Substitutions in a nanobody directed at a Massilia nucleoside diphosphate kinase regulator

The surface covered by the binder combined hydrophobic side chains from several strands with a proline and valine in a helix and neighboring loops that carried charged residues. It belonged to the nucleoside diphosphate kinase regulator from Massilia, and the binder was a 126-residue nanobody. All structures and changes in binding described here were computed predictions, not measurements.

Target sequence: MTHKLPRIFVSSTDFERLMARLRALPIADADRLQGLADELDRADVRDCRAMPADVVMMGSTVTFAIGTGADLTLTLVYPDEMDGQADRISVFAPVGSALLGLPVGARIEWPRPDGLTQLITIKQVS

Starting nanobody: QVQLVESGGGLVQAGGSLRLSCAASGRTGSINAIGWFRQAPGKEREIVGAIHLYLERAYYADSVRGRVTISRDYAQNTVYLQMNSLKPEDTAVYYCAASTSDNYESVYRPEEYDYWGQGTQVTVSS

Modelled complex:
């Protein structure tokens, strides 16, 4: 378990597509991504028409900050969509997993592998 | 302390490919970025590319863009530099470096890197 995050909102479409990709992973990669799988198991899964307007979804462009750092603006994508785009972040990357399903204004304690915690602040979603 | 060991260098003909490895050991949990630098005889050390480990977002110098790819093996705690379409001007000693900096916008600057490997020679013959 890599973090203590609030319950996330995920569209039924995103949920289905994410679960399919997680189930197709080799065991070594699946172990690494168990935290994301656990988050999806606990998620508030909704039809896309019932999703809150300001929540990070697959394909969202997210402006966020890590700690006191400058704002980063990246588009959250599936790993197979990382082809050559410098402004993309994979949902399977550690920070990418932390962004999924959270609203603008969320402040998330993201636990690092070294045991220290960084704060991620979601500032804008489009 | 963090210790970095490069491997995979050698002699290759122009147009060929090499994959360099950077294995990190020690207190690696504080590392936020791995950078690849190179230095040809009589020239200054220059950035080749860098990856932020938790965003999995890469930067590539213009001189190598499109010909190199940085990737990561989570299980072996290793970062790779795949170099394709090698040219004689790519001949240099290649170094990996590790940064503990929270500055996510400046991974290309050598002053942001706290730990350096000893280097591996890459020679591209015409």

Residues were numbered sequentially along each chain, without an antibody scheme. In the starting model, the nanobody's CDR2 residues Y54 to R57 lay around target P94 and V95, while G29, S30 and N32 of CDR1 hydrogen-bonded to target R112. Y104 of CDR3 rested on target I66, and framework Y74 on target R32. Each round made substitutions in the incumbent, the best nanobody up to that point.

Round 1. T100V left predicted affinity essentially unchanged, and the starting design remained the incumbent. Neither side chain at this CDR3 position made a lasting target contact. Target R112 gained a salt bridge with binder D102 but lost its packing against binder Y54.

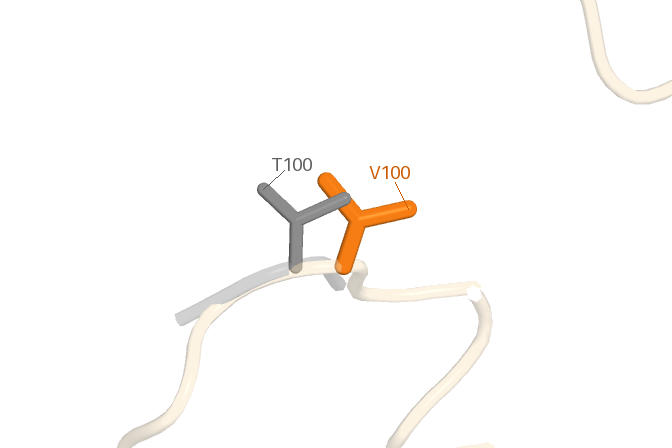
T100V, with the old side chain in gray and the new one in orange; target residues, blue in close-ups, were too distant to be drawn. Each close-up shows one of several predicted models, with close polar atoms joined by dashes; the text follows the consensus of the predictions, so the two can differ.

Round 2. N32F with E105I was strongly disfavored by the calculation and was discarded. Binder N32 had hydrogen-bonded to target R112, which a phenyl side chain cannot do, and binder E105 had only grazed target A70. The variant could not be placed reliably on the target, and neither substitution could be singled out.

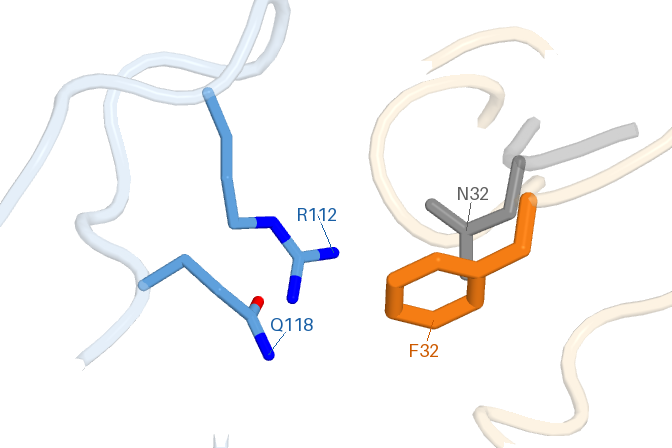
N32F, shown with target R112 and Q118.

Round 3. Y54F with E56N sharply decreased predicted affinity and was not kept. Binder Y54 had lain against target P94, W110, R112 and P113, and binder E56 against target A93 and P94. Losing the hydroxyl, or the glutamate's length and charge, may have mattered, but the modelled complex was too uncertain to tell.

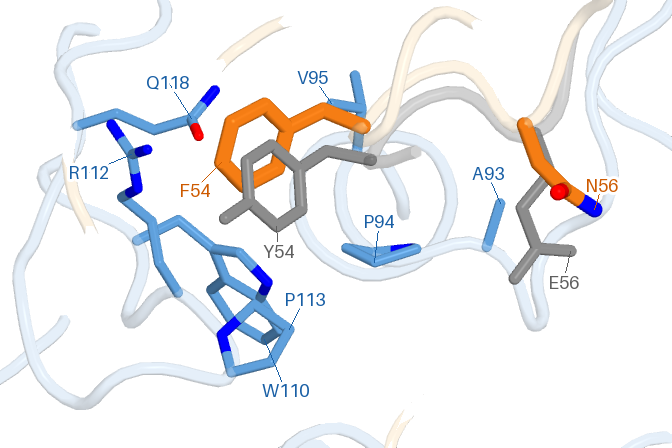
Y54F and E56N, shown with target residues including A93, P94, V95, W110 and R112.

Round 4. S101G with E112D increased predicted affinity, and this variant became the incumbent. Neither CDR3 position engaged the target steadily before or after. Elsewhere, binder Y104 gained contact with target Q118, and binder E105 packed against target A70 and hydrogen-bonded to its backbone, while binder G29 and N32 lost their bonds to target R112. Glycine's flexibility may have let the loop settle differently, although the substitutions were not tested separately.

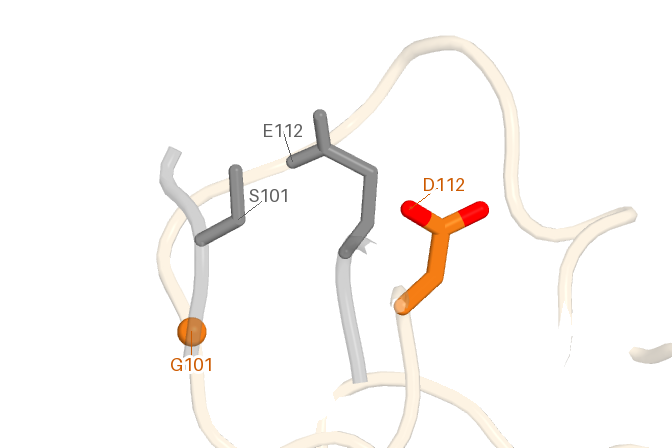
S101G and E112D, with no target residue near enough to be drawn.

Round 5. Y104F was predicted to destabilize the complex, so tyrosine stayed. Phenylalanine preserved the packing on target I66 but lost both the hydrogen bond and the packing with target Q118. The hydroxyl probably helped hold this CDR3 ring between a hydrophobic partner and a polar one.

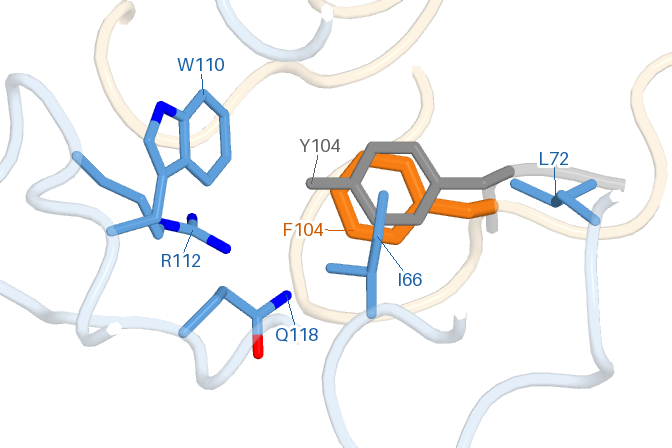
Y104F, shown with target I66, L72, W110, R112 and Q118.

Round 6. S30K with L55V was expected to hurt binding considerably and was dropped. The lysine packed against target D114, which serine had only brushed, and the valine retained target V95 while adding target I89. However, binder Y54 lost contact with target R112, and binder Y104 with target Q118. These losses may have outweighed the local gains.

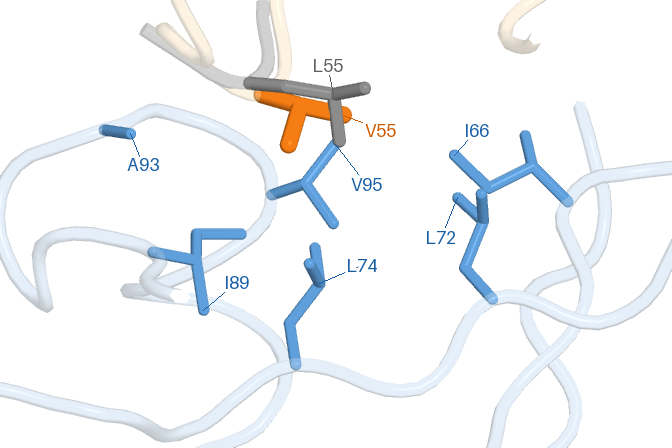
L55V, shown with target residues including L72, I89 and V95.

Round 7. Y54W with D102S lowered predicted affinity, and the incumbent stood. Tryptophan kept the backbone hydrogen bond to target V95 and the packing on target W110, R112 and P113, while binder position 102 remained marginal. The edited sites thus offered no clear explanation. Binder Y104 exchanged target Q118 for target L72, a possible indirect cost.

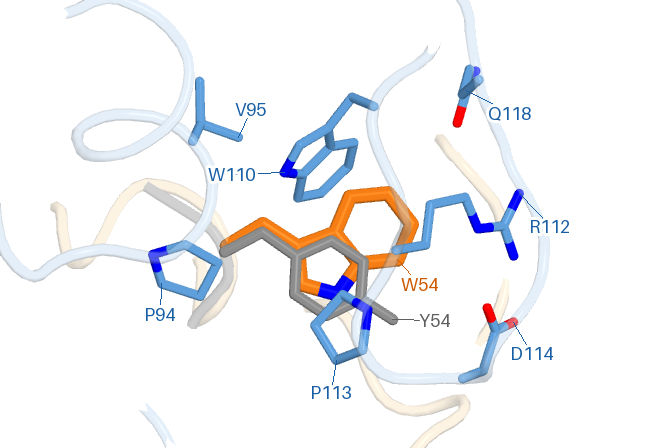
Y54W, shown with target residues including V95, W110, R112 and P113.

Round 8. S30Q was disfavored by the calculation and was not retained. The longer CDR1 side chain skimmed target R112 as well as D114 without engaging either firmly. Binder Y104 meanwhile lost its packing on target Q118, apparently with little in return.

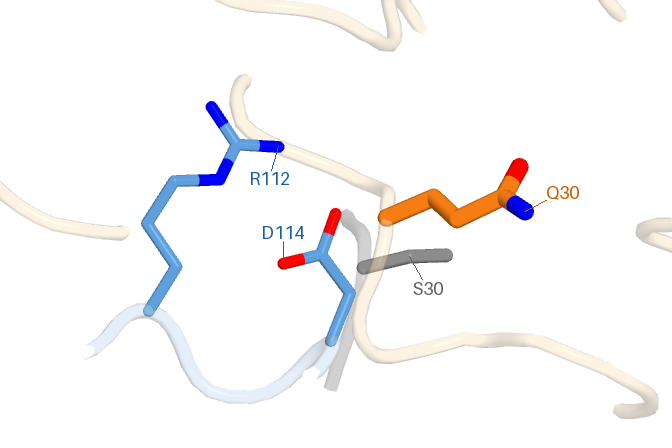
S30Q, shown with target R112 and D114.

Round 9. Y54R with the reversion G101S was predicted to destabilize the complex greatly and was set aside. Arginine kept the backbone bond to target V95, but traded the aromatic packing for contact with target Q118 and brought a positive charge near target R112, suggesting repulsion. Binder position 101 still had no steady contact, yet the CDR3 contacts gained in round 4 disappeared. Either substitution could have contributed.

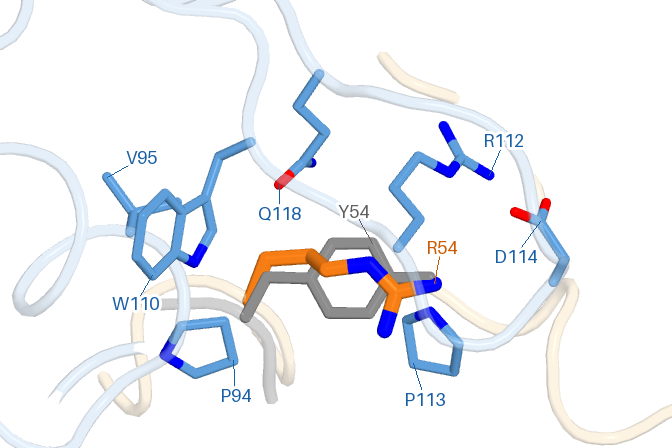
Y54R, shown with target residues including V95, W110, R112 and Q118.

Round 10. S30T caused a large decrease in predicted affinity, and serine was kept. Threonine packed against target D114, but binder Y104 lost its packing on target Q118 and binder E105 its bond to the target A70 backbone. As with lysine and glutamine, extra bulk here may have shifted the nanobody at the expense of CDR3.

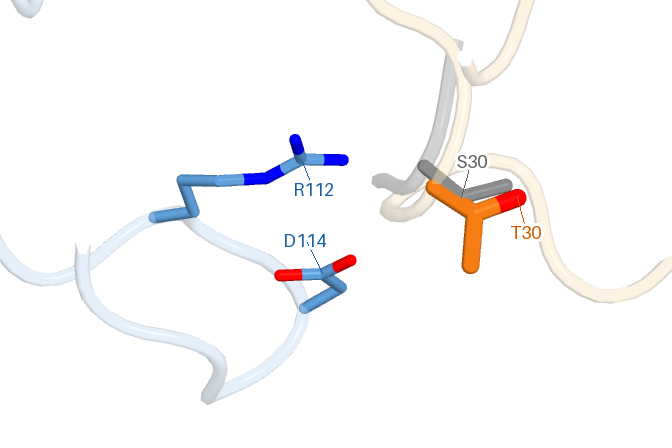
S30T, shown with target R112 and D114.

Round 11. G29A with Y104R was expected to hurt binding severely and was rejected. Binder G29 had lightly touched target P113 and D114, whereas binder Y104 had bridged target I66 and Q118. Replacing that ring with a cation near target R112 was a plausible cause, but no dependable arrangement emerged, and an effect of the alanine could not be excluded.

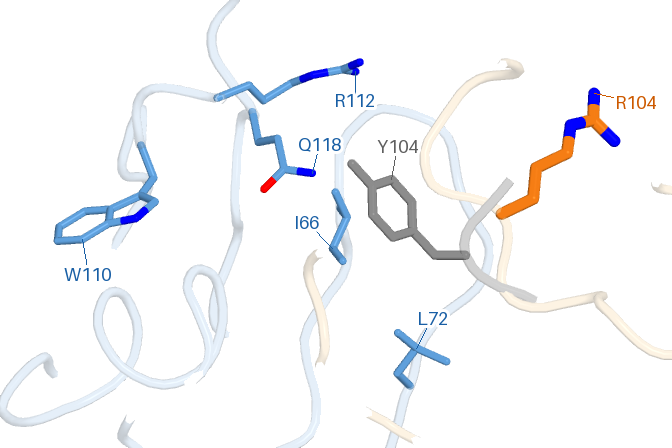
Y104R, shown with target I66, L72, W110, R112 and Q118.

Round 12. A33Y decreased predicted affinity and was not carried forward. Neither residue at this CDR1 position contacted the target steadily, so the larger ring presumably acted indirectly. Binder N32 regained its bond to target R112 and binder Y54 exchanged target R112 for P94, while binder Y104 lost its packing on target I66 and its hydrogen bond to target Q118.

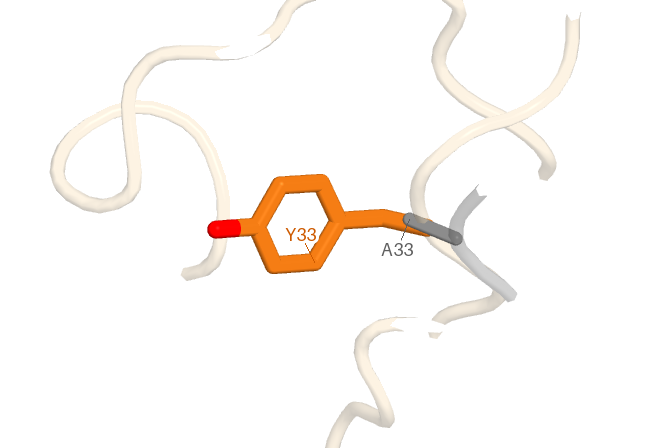
A33Y, with no target residue within drawing distance.

Round 13. L53Q with E56Q was heavily disfavored by the calculation, leaving the incumbent in place. Binder L53 had sat at the edge of target P94, and binder E56 against target A93 and P94. As in round 3, a pair that neutralized E56 gave no reliable binding geometry, but the role of that charge was never isolated.

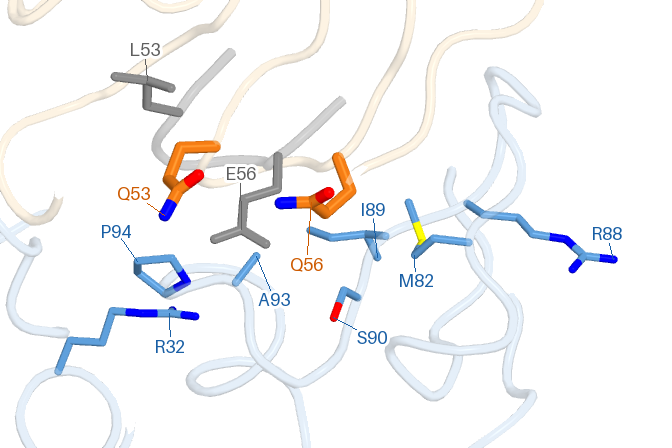
L53Q and E56Q, shown with target residues including R32, R88, A93 and P94.

Round 14. S106K was predicted to stabilize the complex and entered the incumbent. Like serine, lysine made no persistent target contact. The backbone of binder G101 gained a hydrogen bond to target R112, while binder E105 lost its bond to target A70, suggesting a benefit through the conformation of CDR3.

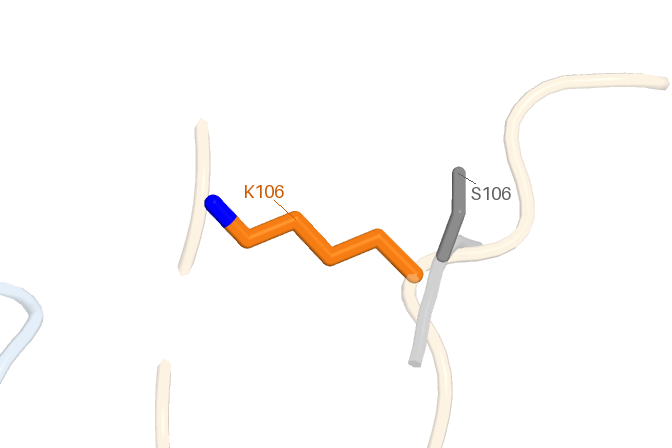
S106K, with no target residue close enough to appear.

Round 15. R57V was expected to help binding and was adopted. Arginine had packed on target L74 and hydrogen-bonded to the backbone of target A86, whereas valine packed against both residues. A compact nonpolar side chain probably suited this leucine and alanine patch well enough to offset the lost bond.

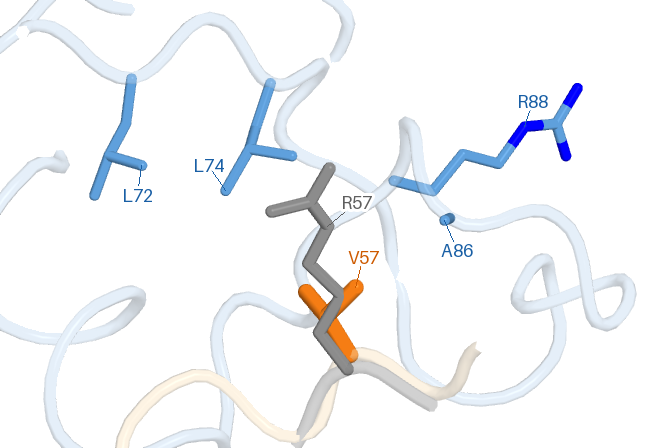
R57V, shown with target L72, L74, A86 and R88.

The best design overall came from round 15 and carried R57V, S101G, S106K and E112D. Its predicted affinity was far higher than that of the starting nanobody, although confidence in the modelled interface was only moderate.

Final nanobody: QVQLVESGGGLVQAGGSLRLSCAASGRTGSINAIGWFRQAPGKEREIVGAIHLYLEVAYYADSVRGRVTISRDYAQNTVYLQMNSLKPEDTAVYYCAASTGDNYEKVYRPEDYDYWGQGTQVTVSS

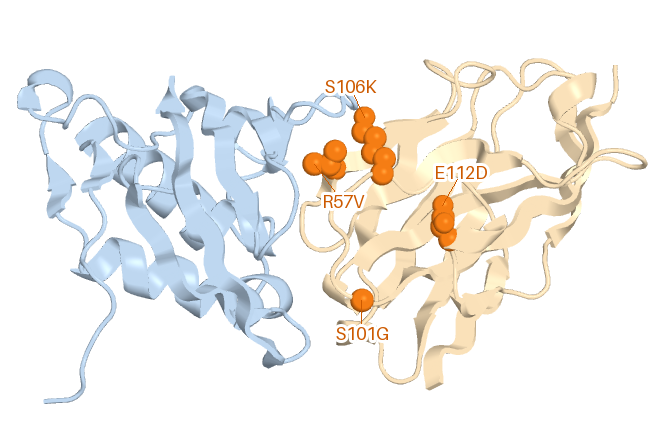
The final complex, with the target in pale blue, the binder in pale orange and side chains that differ from the start as orange spheres.

Overall, the predictions favored an interface carried by CDR2 and CDR3. In CDR2, they favored tyrosine at 54, lying against target W110, R112 and P113 with its backbone bonded to target V95, and a small hydrophobic residue at 57 against target L74 and A86. Leucine at 55 covered target L72, I89 and V95, and glutamate at 56 covered target A93 and P94, though binder positions 54 to 56 were only changed in paired substitutions. In CDR3, the clearest preference was for tyrosine at 104, with its ring on target I66 and its hydroxyl available to target Q118. Glycine at 101, introduced with binder D112, and lysine at 106 were also favored, probably for their effect on the loop. The predictions argued against enlarging binder S30 or A33, against loosening the contact between binder Y104 and target Q118 and, less certainly, against neutralizing binder E56 or placing arginine near target R112.